The target is a Vgr related protein from Synechococcales.

Target sequence: MEMIPYLSPASQEVLTIVSSRVRILENGPACNQYDIFGFFSAPRRELTICSSRILSFGQPERDFNETLLHESVHVAQACRSQFRSLWAFGIKRSAMPLSAAKAADLKKVLAFDSQLAQIDREAFYMENKPELVRFVVRKYCF

Starting nanobody, numbered sequentially along the chain: EVQLVESGGGLVQAGGSLRLSCVASGILTDENFLAWYRQPPGNERDWVATIFDDETDYADSVKGRFTVSRDNAKNTLYLQMNSLEPEDTATYYCWDIFRDIWGQGTLVTVSS

Backbone model:
């Protein structure tokens, strides 16, 4: 996988535990059709990292780690429903402050689908907190 | 079942310091996701600080003045408050986020 040299040890641990529940894919048609670095499909149980886009347009050390951790939060949310949908953990919005950059990224998601507000706020909040991501994956998927 | 009890509140002069404690009746670990909130008189609860493992976050209004910490051996969450201002006057609550358990609160009054 092209992402592995850029992952921190903590992110590699998350990748290991998440890969036991979902398929990990790099690139694919959706990466070419949308302006995204990654996505997760609960019905397909597939976590996709758009590695070519990150290498071409991103900052690999930051974006591989944040994208993997972000989508791994969605895996934990899907595990809550046995992969039927994404169930938010329900953390109070006020306890999940976002940097200006992450708030802007959330705003782009909400312009696409405003009903993802809680689900994606949780993922943006946790995407730079690998220990918390590991915890929610272990709590809900195992 | 875990219960949370805050203590350490009181009257303090502006510029002073105070350390709040939140003692859990159960075992605290690095995997407890804990927060401090405060409720100024006549207002809603405002977020102050959050801690998970060694990762902390602070509200802009308290950054550089307040420090959240945890002592798992004592089952205690702390909030060290320095350079206190009258605007810091509130009832302070601790919260275990994933268990959704709140303490009863401890009153801090900062006088000018």
């Amino acid at each position: 996988m092209e992402m592995i040299p850029y992952l921190s040890p903590a992110s590699q641990e998350v990748l290991t535990i998440v890969s036991s529940r979902v398929r990990i894919l790099e690139n694919g048609p959706a990466c070419n059709q949308y302006d995204i670095f990654g996505f997760f499909s609960a019905p397909r149980r597939e976590l996709t990292i758009c590695s070519s886009r990150i290498l071409s347009f991103g900052q690999p050390e930051r974006d591989f780690n944040e994208t993997l951790l972000h989508e791994s939060v969605h895996v934990a949310q899907a595990c809550r429903s046995q992969f039927r949908s994404l169930w938010a953990f329900g953390i109070k919005r006020s306890a999940m402050p976002l940097s200006a950059a992450k708030a802007a990224d959330l705003k782009k998601v909400l312009a696409f689908d405003s009903q993802l507000a809680q689900i994606d706020r949780e993922a943006f909040y946790m995407e730079n907190k690998p220990e918390l991501v590991r915890f929610v994956v272990r709590k809900y998927c195992f | 079942e875990v219960q949370l009890v805050e203590s350490g509140g009181g009257l303090v002069q502006a510029g002073g310091s105070l350390r709040l404690s939140c003692v859990a009746s159960g075992i605290l670990t690095d995997e407890n996701f804990l927060a401090w909130y405060r409720q100024p008189p006549g207002n809603e609860r405002d977020w102050v600080a959050t801690i998970f493992d060694d990762e902390t976050d602070y509200a802009d209004s308290v950054k550089g003045r307040f420090t959240v910490s945890r002592d798992n051996a004592k089952n205690t969450l702390y909030l060290q408050m320095n350079s206190l201002e009258p605007e810091d006057t509130a009832t302070y609550y601790c919260w275990d986020i994933f268990r959704d358990i709140w303490g009863q609160g401890t009153l801090v009054t900062v006088s000018s």

All structures and effects described here are computed predictions, plausible but untested by experiment.

The first candidate makes the swap D57→E in the binder's CDR2, where the aspartate rests against target P97, hydrogen-bonds to Y125 and forms a salt bridge with K129. The swap is expected to enhance affinity, and this becomes the working design. Glutamate keeps both polar links and lies against Y125 instead of P97. Its extra methylene probably lets the acid reach its partners more comfortably.

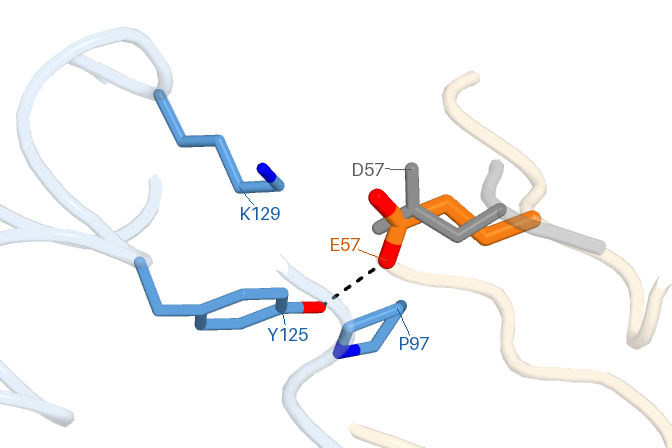
D57→E beside target P97, Y125 and K129, with the old side chain gray, the new one orange and target residues blue. Only one of the repeated predictions is pictured each time, with dashes for its possible hydrogen bonds; only those that persist from model to model count as bonds in the text.

In CDR1, F33→M replaces a ring that sits against target Y125 and L132. The modelled interaction gets much stronger, and M33 joins E57 in the working design. Methionine touches the same residues, so the contacts alone do not explain the gain. A flexible hydrophobic chain may fit between them better than a rigid ring.

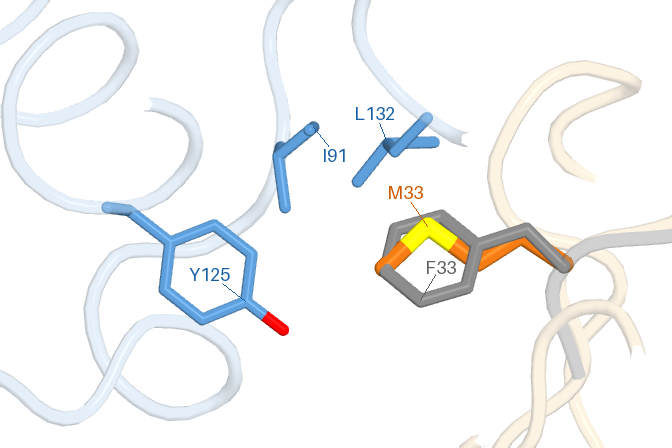
F33→M with target I91, Y125 and L132.

F98→W enlarges a CDR3 residue nestled among target F89, I91, L132, F135 and V136. Predicted affinity drops sharply, so F98 stays. The candidate has no reliable placement on the target, perhaps because the bulkier indole cannot fit this hydrophobic patch.

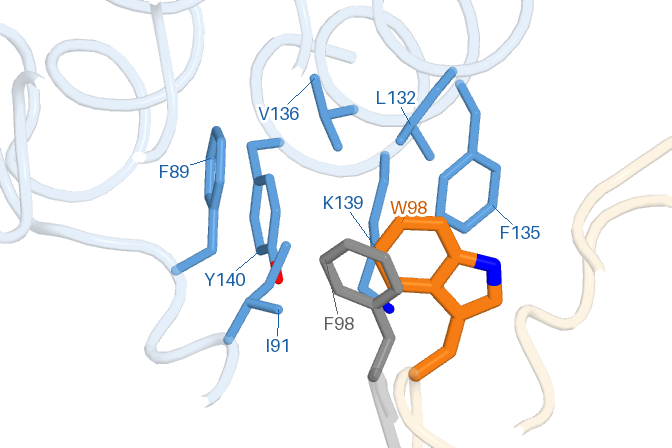
F98→W overlaid on the earlier pose, with target F89, I91, L132, F135, V136, K139 and Y140.

The next candidate, E55→D, shortens a CDR2 acid that has no lasting target contact in the working design. This is expected to reduce affinity greatly and is not kept. D55 only grazes target K129, which hardly accounts for so large a loss.

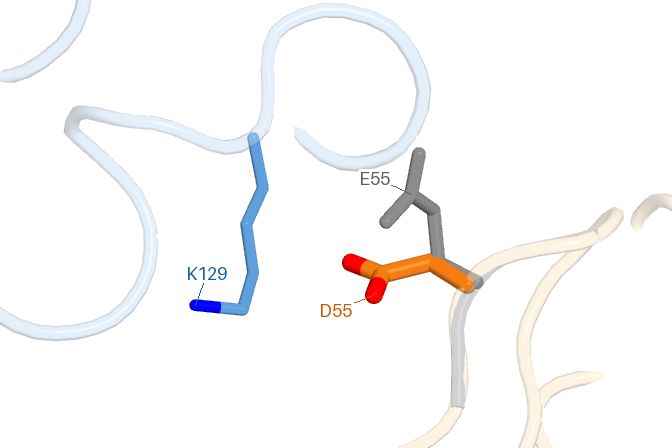
E55→D near target K129.

E57→D restores the starting residue, now alongside M33, in place of a glutamate that lies against target Y125, hydrogen-bonds to it and pairs with K129. The modelled interaction becomes much weaker, and E57 stays. Aspartate regains P97 and keeps the hydrogen bond, but the salt bridge is gone, and binder F98 loses touch with target F89. In this setting the longer acid seems necessary to reach K129.

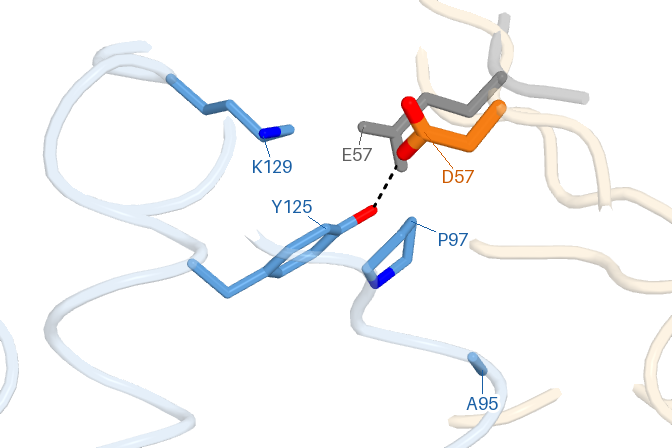
E57→D with target A95, P97, Y125 and K129.

Two CDR2 swaps come together in F52→G and D53→L. F52 lies against target E131, L132 and F135, while D53 puts a negative charge near the acidic E131. The pair is expected to reduce affinity severely, and neither is carried forward. No bound arrangement is predicted with confidence. Losing the ring may outweigh any relief from repulsion, though this candidate cannot separate the swaps.

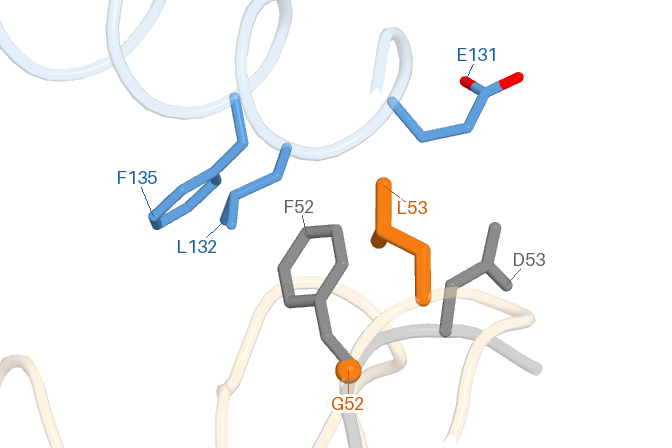
F52→G and D53→L overlaid on the earlier pose, with target E131, L132 and F135.

I97→E puts an acid in CDR3 where isoleucine touches target I91. The result is a far weaker modelled interaction, so I97 remains. The binder's position becomes uncertain, plausibly because a carboxylate is costly to strip of water beside a hydrocarbon side chain.

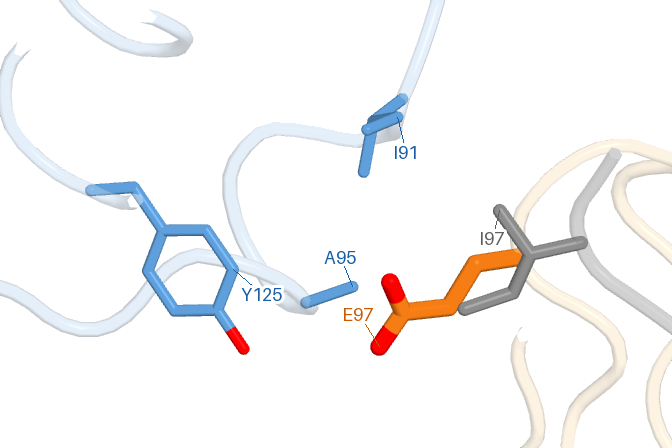
I97→E with target I91, A95 and Y125.

F98→S substitutes a small polar residue for the CDR3 ring that contacts target F89, I91, L132, F135 and V136. A large loss of affinity is predicted, and the working design is unchanged. The candidate finds no convincing fit, probably because serine leaves most of that nonpolar surface uncovered.

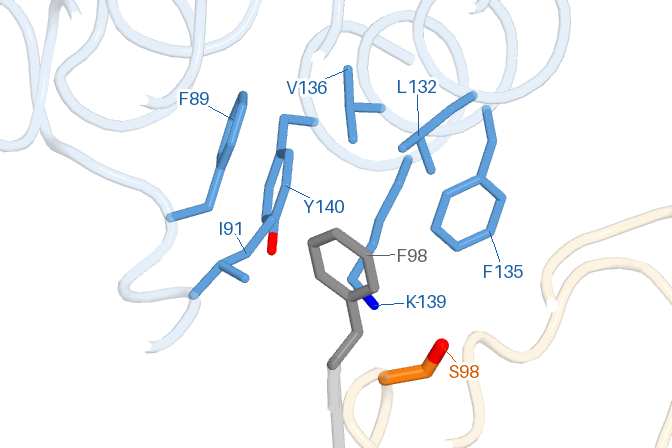
F98→S overlaid on the earlier pose, with target F89, I91, L132, F135, V136, K139 and Y140.

With F98→Y, the ring facing the same hydrophobic patch gains only a hydroxyl. The modelled interaction again gets much weaker, and the swap is dropped. No dependable bound structure emerges to show why, but the ring's tip may lack either room or a hydrogen-bond partner for the added group.

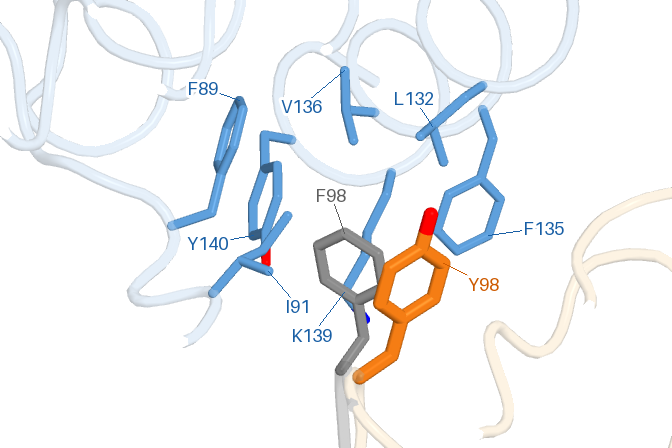
F98→Y overlaid on the earlier pose, with target F89, I91, L132, F135, V136, K139 and Y140.

F98→D offers that patch a short acid in place of the phenyl ring. It is expected to reduce affinity steeply, so phenylalanine stays. How this candidate would sit on the target is unclear. Aspartate likely gives up the hydrophobic contact while bringing a charge into nonpolar surroundings.

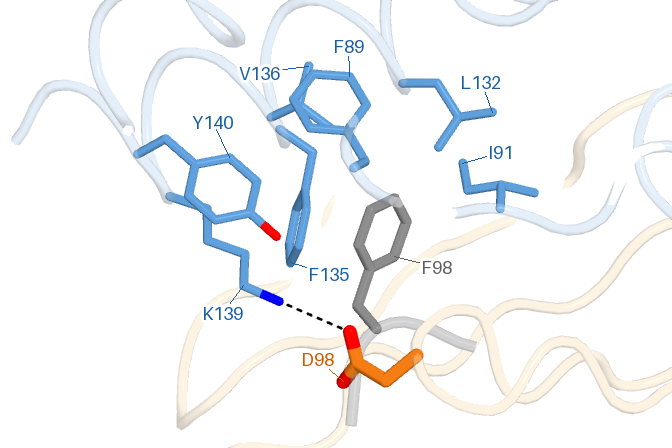
F98→D with target F89, I91, L132, F135, V136, K139 and Y140.

Another candidate combines E57→I in CDR2 with F98→W in CDR3, changing both the acid that engages target Y125 and K129 and the ring in the hydrophobic patch. Predicted affinity falls far below that of the working design, and both swaps are discarded. The complex cannot be modelled reliably. Tryptophan alone already causes a large loss, so the effect of isoleucine is unknown, although its side chain can make neither of glutamate's polar links.

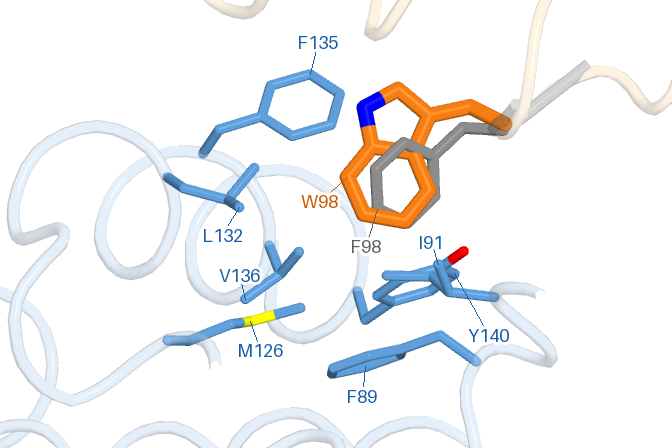
The F98→W swap of this pair overlaid on the earlier pose, with target F89, I91, M126, L132, F135, V136 and Y140.

F52→V keeps a hydrophobic residue in CDR2 but shrinks the side chain that spans target E131, L132 and F135. The modelled interaction weakens greatly, and F52 is retained. The binder has no well-defined placement, which suggests that a short, branched side chain cannot cover the surface the ring reaches.

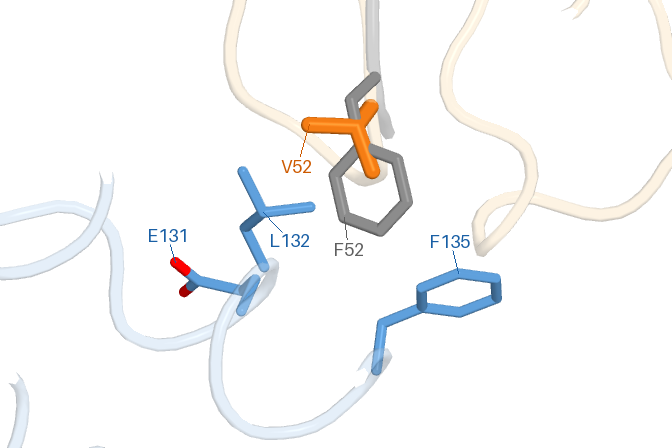
F52→V with target E131, L132 and F135.

D53→S and E55→D alter two CDR2 acids at once. D53 sits near the like charge of target E131, and E55 has no regular partner. Together the swaps are expected to enhance affinity, and both enter the working design. S53 makes no persistent contact, while D55 now lies near E131. Since E55→D alone is strongly unfavorable, serine appears to make the difference, perhaps by thinning the negative charge around E131. Whether it would help without D55 is untested.

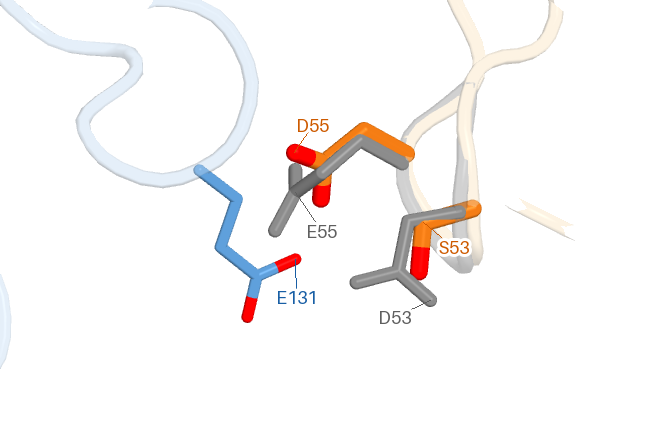
D53→S and E55→D near target E131.

Back in CDR1, M33→V shortens the side chain that rests on target Y125 and L132. Much weaker binding is predicted, so M33 stays. Valine only brushes L132 and F135, and binder F98 also loses its contact with L132. Valine probably lacks the reach that methionine and phenylalanine both have.

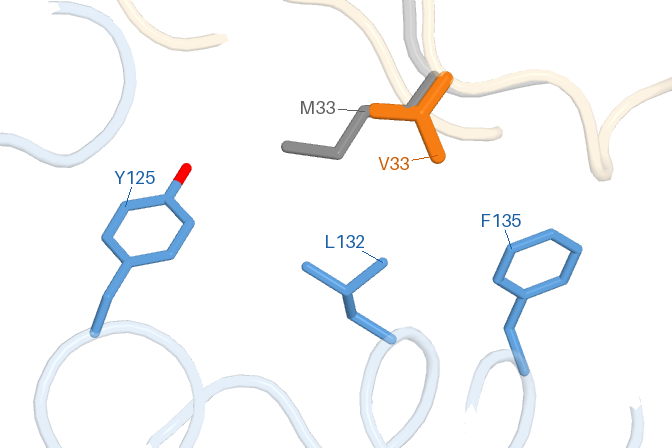
M33→V with target Y125, L132 and F135.

T56→I in CDR2 and R99→D in CDR3 replace residues that have no consistent contact with the target. The modelled interaction is essentially unchanged, and the pair is not adopted. I56 likewise finds no partner, while D99 forms a salt bridge with target K139. That bridge may gain little over contact with water, or the swaps may offset each other.

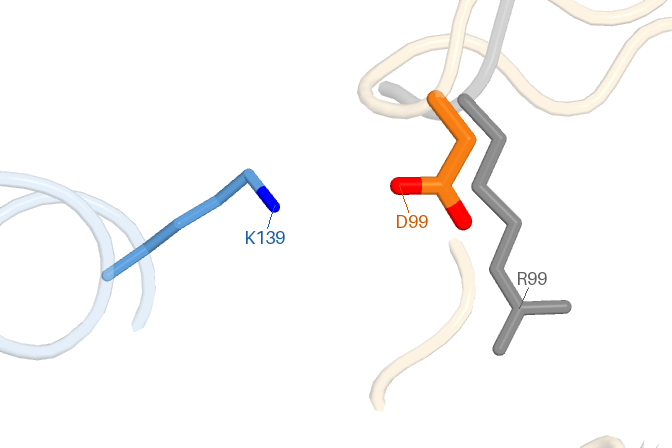
The R99→D swap of this pair, with target K139.

The best design overall carries F33→M, D53→S, E55→D and D57→E. It is expected to bind much more strongly than the starting nanobody, and its interface is predicted with confidence.

Final sequence: EVQLVESGGGLVQAGGSLRLSCVASGILTDENMLAWYRQPPGNERDWVATIFSDDTEYADSVKGRFTVSRDNAKNTLYLQMNSLEPEDTATYYCWDIFRDIWGQGTLVTVSS

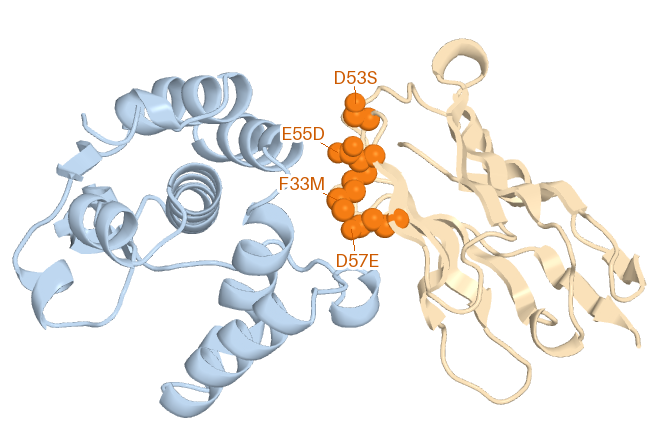
The whole final complex, with the target pale blue, the binder pale orange and side chains that differ from the start as orange spheres.

The predictions favor a binder that covers this target's hydrophobic surface with closely fitted side chains. Position 98 prefers phenylalanine, which in the final design meets target F89, I91, L132, F135, V136 and Y140. Binder F52 supplies another ring against E131, L132 and F135, and binder I97 a nonpolar contact with I91. At position 33, long, flexible methionine suits target Y125 and L132 better than phenylalanine or valine. At 57, glutamate is favored over aspartate for engaging target Y125 and K129 together.

The rest of the modelled interface comes from residues that are never varied, so their preferences are unknown. Binder E31 touches target F135, binder Y37, W95 and W102 surround target K92, and binder W47 lies along target S94, A95 and P97. Y37 also hydrogen-bonds to S94 and the backbone of A95.

The predictions argue against a larger, polar or charged residue at 98, a small one at 52, valine at 33 and an acid at 97. Near target E131, they favor S53 paired with D55 and disfavor aspartates at both positions.